Changing a minibinder against phospholipase D

The target is phospholipase D from Betaproteobacteria, possibly a single domain of it: MTHFILRSVLVCALAVSSWHMPVLAKDATSTQAQIIGAYFSPPDNAAKAIIEQINASQKELLVQAYGFTHNAIAQALVQAQKRGVKVQVIMDAKSEKTNRYVVEILDRERIPYRWDGKHAIAHNKVMVIDQEVLITGSFNFTNSAQTRNAENVLILRSVPLATEYRQNWQDHWNHSREKP

The starting minibinder is: EAADELELDLEEYTIDELFDEAIALIFKAERKGSGEDAEEALDIFFQALDYANEAEEIEDDADDPDDEDEREEFSEDAEEVLKEAIELLREFNQ

Co-folded model of the target and the binder:
Amino acid sequence: MTHFILRSVLVCALAVSSWHMPVLAKDATSTQAQIIGAYFSPPDNAAKAIIEQINASQKELLVQAYGFTHNAIAQALVQAQKRGVKVQVIMDAKSEKTNRYVVEILDRERIPYRWDGKHAIAHNKVMVIDQEVLITGSFNFTNSAQTRNAENVLILRSVPLATEYRQNWQDHWNHSREKP
Amino acid sequence: EAADELELDLEEYTIDELFDEAIALIFKAERKGSGEDAEEALDIFFQALDYANEAEEIEDDADDPDDEDEREEFSEDAEEVLKEAIELLREFNQ
């Protein structure tokens, strides 16, 4: 009788532990990230930090944007493409009109872009560069994000994280349209 | 009649028409080269773009009932600043 009770308790304890393991296995990985910087606007020049990473790009530059009106950031994308970097941009479909200045630049320079209309808001402010540098945070690619709003930008070098963000970017690109 | 003589008063433009006009004038100015008035108009135009984007973000993220007043203020500011940019660009492009 006592032997049965002890075995039953042990099985229940193991079962509870097992039910938590699948979630932890996904998140059990890697601290393989170098922090390039954390920037807060104000007072930091976060736009400059973003542009410096774009200027350092060599192979691929993937952008996921909500607000994209910042001319110097857009011109940095153009210069990256002129260096031979593969540049591709996803924008929120409802933001077509407000982003139309940058869209005109992308059209003239033949930088591929698509409109993500599958969601209520495509609200990411992300760049994935060379499958190893990640730019993320609250900072829309706008002058207001630099001068009027309180924003944060985190810039990381991490192949594992950039790979995850690149896959998410690709999933959104695949359902995005060339016309809004 | 000549297309230039048919330009509407800017007060009658929708915000979309104001943006389309400004963008056309900016790229026309780019082809002519830079000048102090063109640079000022571009700075003002980028401010209008940012106001319009902030208004749209507030509308899209409408969790607070007080956000409508802020959205409307940004939209009105965008129109006012955009008309100023257009006037400067038209003068530069003459």
């Amino acid at each position: 009788m006592t032997h049965f009770i002890l075995r039953s308790v042990l099985v229940c304890a193991l079962a509870v532990s097992s039910w938590h393991m699948p979630v932890l296995a996904k998140d059990a990985t890697s601290t393989q990230a170098q922090i390039i910087g954390a920037y807060f606007s104000p007072p930091d020049n976060a736009a400059k930090a973003i542009i410096e990473q774009i200027n350092a790009s060599q192979k691929e530059l993937l952008v996921q944007a909500y607000g994209f009106t910042h001319n110097a950031i857009a011109q940095a994308l153009v210069q990256a493409q002129k260096r031979g970097v593969k540049v591709q941009v996803i924008m929120d479909a409802k933001s077509e009109k407000t982003n139309r200045y940058v869209v005109e630049i992308l059209d003239r320079e033949r930088i591929p872009y698509r409109w993500d209309g599958k969601h209520a808001i495509a609200h990411n402010k992300v760049m994935v560069i060379d499958q190893e540098v990640l730019i993320t945070g609250s900072f829309n690619f706008t002058n207001s994000a630099q001068t009027r709003n309180a924003e944060n930008v985190l810039i990381l070098r991490s192949v594992p994280l950039a790979t995850e963000y690149r896959q998410n970017w690709q999933d959104h690109w695949n359902h995005s349209r060339e016309k809004p | 009649e000549a297309a230039d003589e048919l330009e509407l008063d800017l007060e009658e433009y929708t915000i979309d028409e104001l943006f389309d006009e400004a963008i056309a004038l900016i790229f026309k100015a780019e082809r002519k080269g830079s000048g102090e008035d063109a640079e000022e108009a571009l700075d003002i135009f980028f401010q209008a773009l940012d106001y319009a984007n902030e208004a749209e973000e507030i509308e899209d993220d409408a969790d607070d009932p007080d956000d409508e007043d802020e959205r409307e203020e940004f939209s009105e500011d965008a129109e006012e600043v955009l008309k100023e940019a257009i006037e400067l660009l038209r003068e530069f492009n003459q």

Nothing here is measured in a lab: the structures and the effect of every change are computed predictions.

Round 1. The binder's E30 grazes target R108, F45 rests on target Y101, and L49 lies against target T69 and Y101. What does E30→L/F45→L/L49→R do to binding?

Prediction: It impairs binding, so the starting design stays. The variant has no reliable placement, leaving its contacts unknown. Putting a charge into the nonpolar patch around target Y101 is one possible cause.

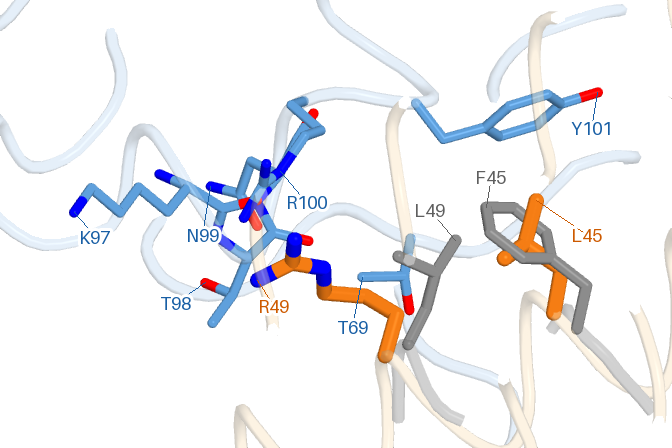
L49→R and F45→L, overlaid on the earlier pose near target T69 and Y101, with old side chains gray, new ones orange and target residues blue. The close-ups each come from a single predicted structure, whose polar contacts are dashed; the text counts only contacts that most of the models share.

Round 2. Binder D60 hydrogen-bonds to target Y66, touches target I121 and sits near the similarly negative target D92. Binder R71 makes no lasting contact. Does D60→H/R71→A weaken or strengthen the grip?

Prediction: Neither; the modelled grip is essentially unchanged, and the changes are dropped. H60 keeps only the contact with target I121. Relief from charge repulsion may offset the lost hydrogen bond.

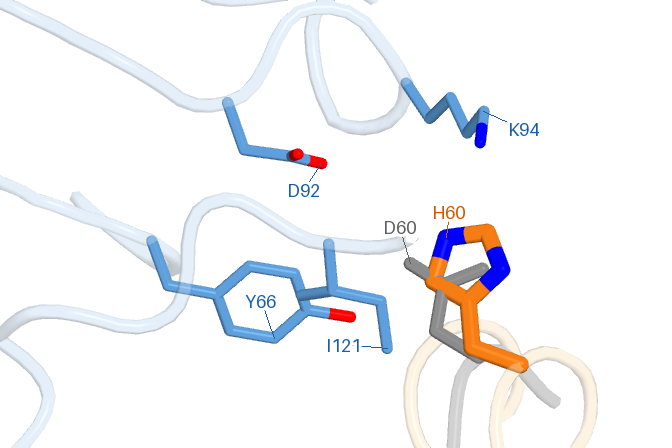
D60→H beside target Y66, D92, K94 and I121.

Round 3. Binder D50 hydrogen-bonds to the target's T69 and the backbone of its N143 and S144. Binder E56 bonds to target S95 and T98, close to target D92. Would D50→W/E56→H make a stronger or weaker binder?

Prediction: Weaker, with no dependable pose, so the starting design stands. The bulky rings probably cannot reproduce the acids' hydrogen bonds, though neither change can be blamed alone.

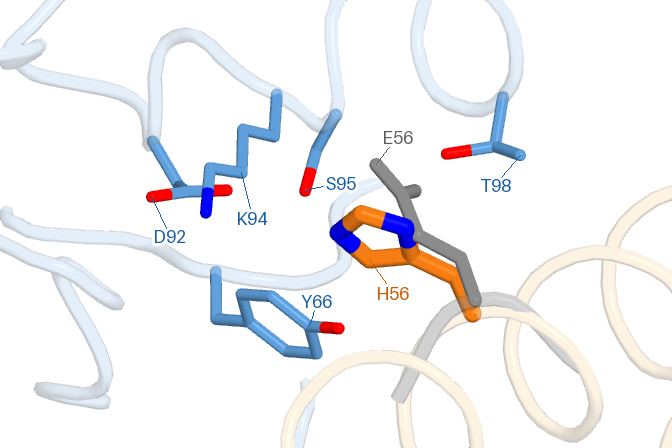
E56→H, overlaid on the earlier pose near target Y66, D92, S95 and T98.

Round 4. Binder F19, in helix 1, brushes target R100, while E80, in helix 3, has no steady partner on the target. Which word fits the binding of F19→I/E80→G, stronger or weaker?

Prediction: Stronger, making this the best design so far. I19 settles against target K97, and binder D50 gains a hydrogen bond to target S144. Binder D16 loses its salt bridge to target K97, and binder L49 leaves target Y101. Isoleucine may fit the lysine's hydrocarbon stem better, but its effect is not isolated.

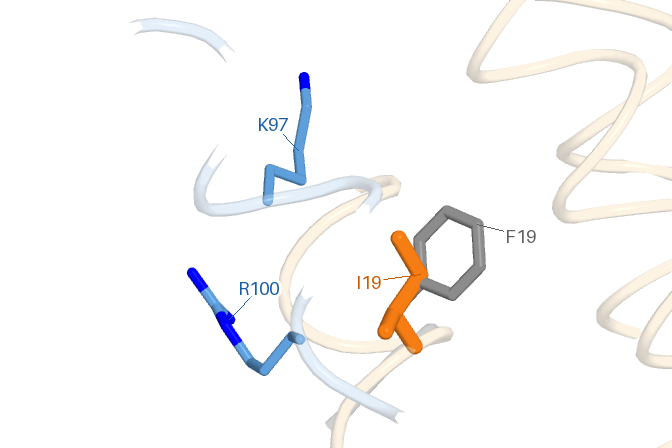
F19→I beside target K97 and R100.

Round 5. Binder I23 lies against target R100 and Y101, and binder E30 now forms a salt bridge with target R108. Is I23→Q/E30→W bad news for binding?

Prediction: Yes, computed binding suffers badly, and both changes are discarded. No trustworthy pose emerges. Making a nonpolar contact polar while removing a charge pair plausibly undermines helix 1's hold.

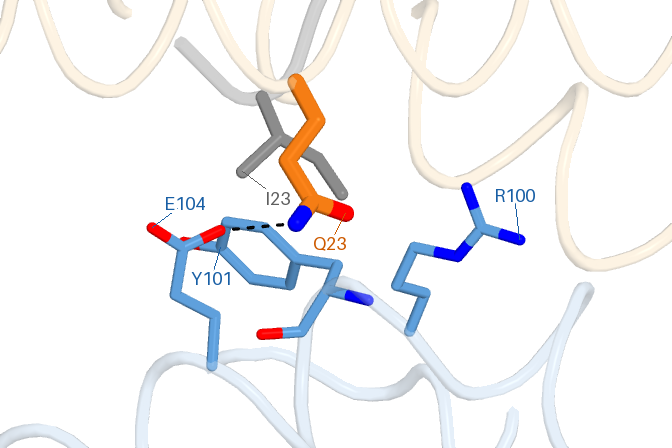
I23→Q with target R100, Y101 and E104.

Round 6. Binder N53, in helix 2, only skims target Y66, G67, T98, N140 and T142. What does N53→L do to binding?

Prediction: It enhances binding and is carried forward. L53 nestles against target Y66, G67 and T98, although binder D50 stops pressing on target N143. As the only change, it earns the credit: leucine probably fills a hollow that the polar asparagine occupied loosely.

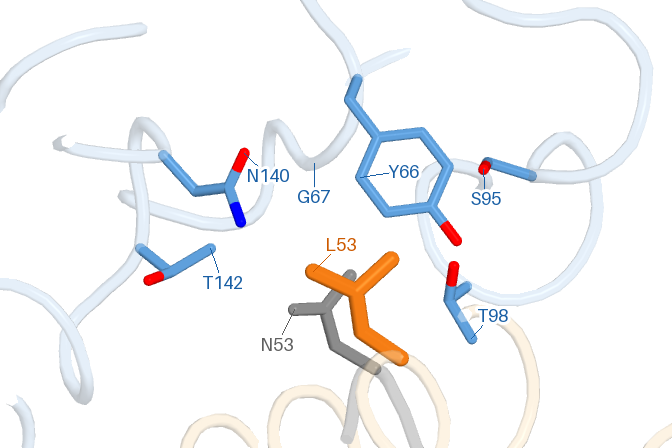
N53→L among target Y66, G67, T98, N140 and T142.

Round 7. Binder D16 touches target K97 and forms a salt bridge with target R100, while binder A52 just reaches target T98. Does D16→L/A52→H loosen or tighten the grip?

Prediction: It loosens the modelled grip greatly and is dropped. L16 still touches target K97 but loses the salt bridge, and H52 still only grazes target T98. Binder D20 pairs with target K97 as binder I19 loses contact with it. The missing charge, the histidine's bulk or both may be responsible.

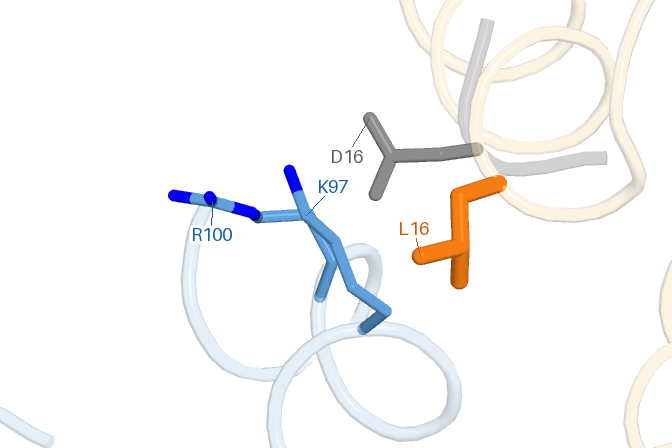
D16→L beside target K97 and R100.

Round 8. Binder L49 rests on target T69, and binder D50 hydrogen-bonds to target T69 and S144, including the serine's backbone. Would L49→Q/D50→N give a stronger or weaker binder?

Prediction: Far weaker, so neither change stays. Q49 keeps its contact and adds a bond to the backbone of target T98, and binder E56 bonds to target S95. N50 still bonds to target S144 but loses that residue's backbone and target T69. New polar contacts apparently cannot make up for losing the aspartate's network and the leucine's nonpolar surface.

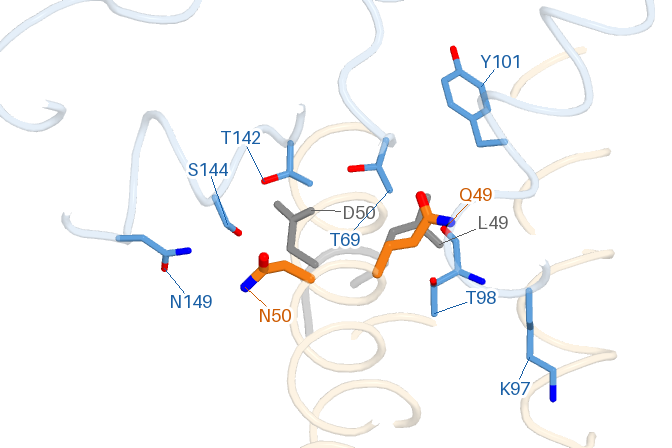
D50→N and L49→Q near target T69, T98, Y101 and S144.

Round 9. Binder I15 leans on target K97, and binder L42 has no lasting contact. Is I15→Q/L42→M bad news for binding?

Prediction: No, good news: expected binding rises, and this becomes the best design so far. Q15 hydrogen-bonds to target K97, which binder D16 stops touching, and M42 brushes target N71 and Y101. An amide may suit the lysine's charged tip, though the methionine could also contribute.

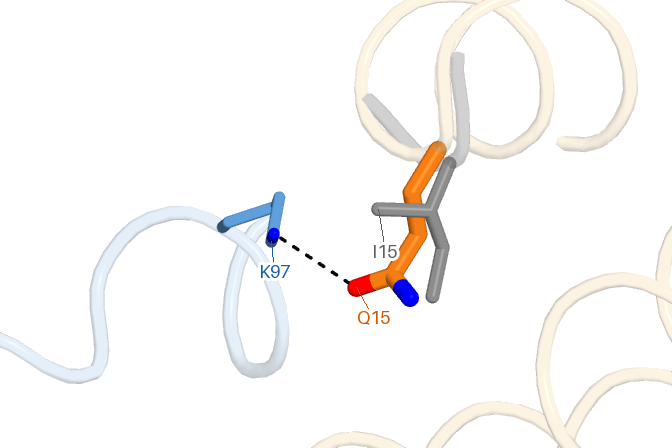
I15→Q beside target K97.

Round 10. Binder loop residues A2 and E12 have no steady target contacts. Binder D60 now forms a salt bridge with the target's K94, touching its I121 and lying near its D92. What does A2→L/E12→N/D60→H do to binding?

Prediction: It leaves binding about unchanged and is not kept. The loop positions stay unengaged, and H60 lies against target K94 and I121. Losing an attraction and a repulsion together may roughly cancel out.

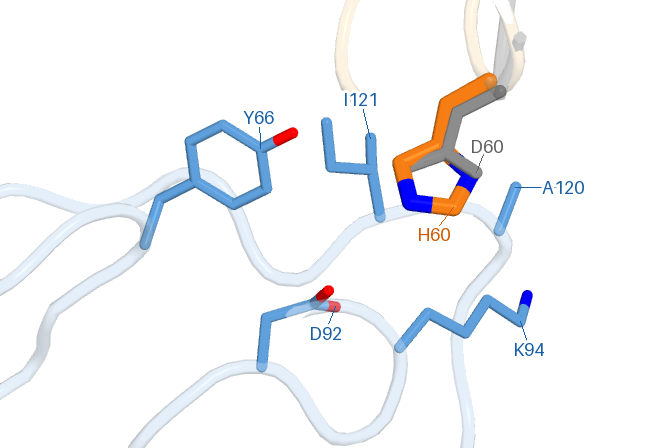
D60→H near target D92, K94, A120 and I121.

Round 11. Binder D20 pairs with target R100. Binder E56 touches target S95 and hydrogen-bonds to target T98, while binder E57 bonds to target Y66 and H123. Does D20→E/E56→W/E57→L weaken or strengthen the hold?

Prediction: It weakens the computed hold sharply and is discarded. The binder shifts, bringing W56 against target K97 and R100, and L57 against target Y66, G67 and T98. E20 preserves the salt bridge. Despite some gains elsewhere, replacing two hydrogen-bonding glutamates with hydrophobic residues probably unseats helix 2.

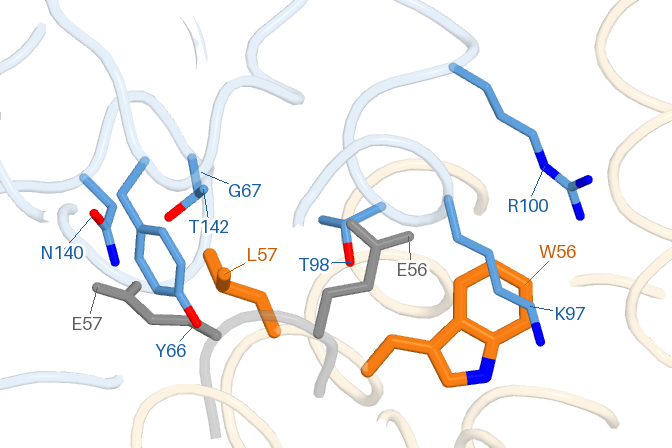
E56→W and E57→L, with the old binder overlaid on the new pose, near target Y66, G67, K97, T98 and R100.

Round 12. Binder E21 and A48 make no lasting target contact, while binder D60 still sits among target K94, D92 and I121. Stronger or weaker: which describes the binding of E21→L/A48→G/D60→H?

Prediction: Stronger, and all three changes are carried forward. H60 again rests on target K94 and I121, while L21 and G48 remain unengaged. Since D60→H made little difference in other combinations, the contacts do not explain this gain.

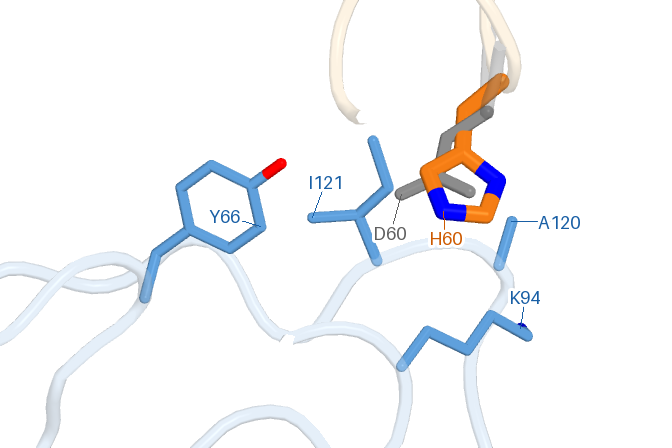
D60→H with target Y66, K94, A120 and I121.

Round 13. Binder M42 skims target N71 and Y101, binder Q47 has no steady partner, and binder A52 grazes target T98. Would you call M42→K/Q47→E/A52→T a stronger or weaker binder?

Prediction: Neither; it is comparable to the best design so far, which stays. K42 and E47 engage no more than their predecessors. T52 hydrogen-bonds to target T98 and binder I19 reaches target R100, but binder E30 loses its salt bridge to target R108, perhaps balancing the gains.

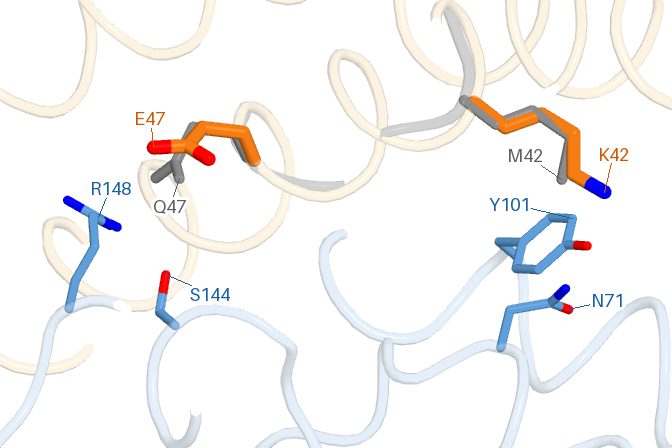
M42→K and Q47→E near target N71, Y101, S144 and R148.

Round 14. Neither binder K28, in helix 1, nor binder D37, in helix 2, touches the target consistently. Does K28→E/D37→K spell trouble for binding?

Prediction: No, the news is neutral, and the changes are not kept. Both new side chains stay clear of the target, which probably explains why reversing their charges matters little.

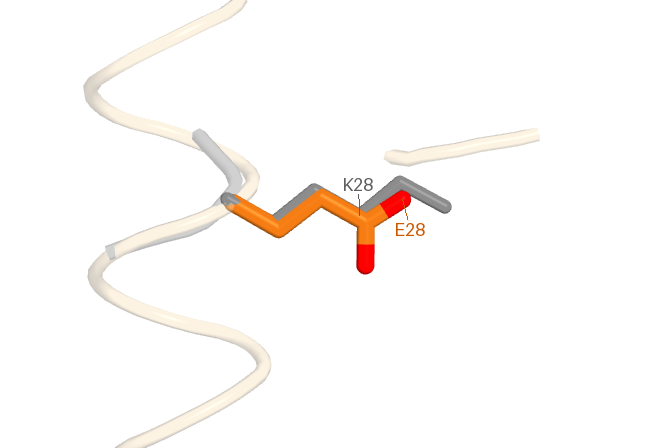
K28→E, with no target residue close enough to draw.

Round 15. Binder Q15 hydrogen-bonds to target K97. Binder E30 forms a salt bridge with target R108, and binder Y51 lies against target R148. What does Q15→W/E30→Y/Y51→D do to binding?

Prediction: It impairs binding severely and is dropped. W15 has no steady contact, and Y30 merely brushes target N71 and Y101. Binder R31 now sits near the similarly positive target R108. D51 gains a salt bridge with target R148, but the losses and the repulsion seem to outweigh it.

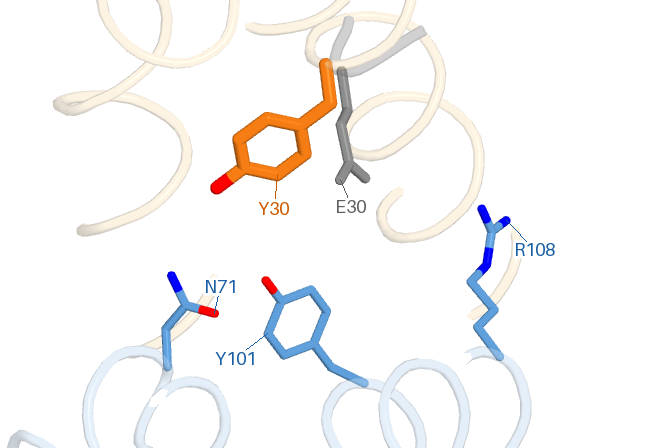
E30→Y near target N71, Y101 and R108.

The best design overall comes from round 12 and carries I15→Q/F19→I/E21→L/L42→M/A48→G/N53→L/D60→H/E80→G. It has a confidently modelled interface and is predicted to bind far better than the start.

Its sequence is: EAADELELDLEEYTQDELIDLAIALIFKAERKGSGEDAEEAMDIFFQGLDYALEAEEIEHDADDPDDEDEREEFSEDAEGVLKEAIELLREFNQ

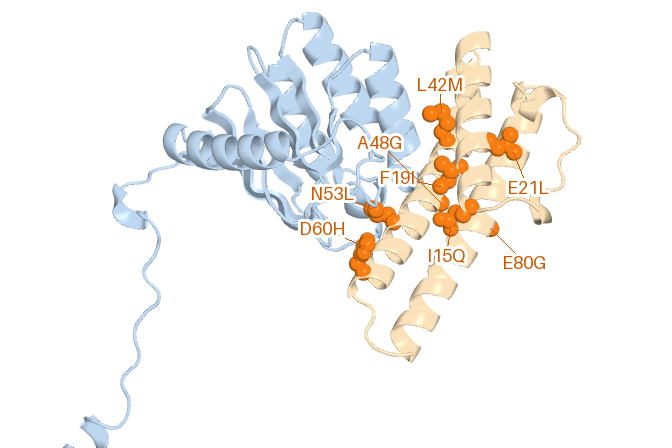
The whole final complex, with the target pale blue, the binder pale orange and side chains that differ from the start as orange spheres.

On helix 1, the predictions favor partners for the target's positive residues: acids at binder positions 16 and 20 for target R100, glutamate at 30 for target R108, and glutamine at 15 with isoleucine at 19 for target K97. They also favor a nonpolar center, with binder I23, F27, F45 and F46 around target Y101 and binder L49 on target T69. Leucine at 53, against target Y66, G67 and T98, is the only gain traced to a single change.

Along helix 2, the predictions favor keeping the hydrogen-bonding acids: binder D50 for target T69 and S144, binder E56 for target T98, and binder E57 for target H123. Binder Y51 rests on target R148, and position 60 accepts aspartate or histidine. They disfavor replacing the acids at 16, 30, 50, 56 and 57 with bulky or uncharged residues, and making 23 or 49 polar, although each of these warnings comes from changes made in combination.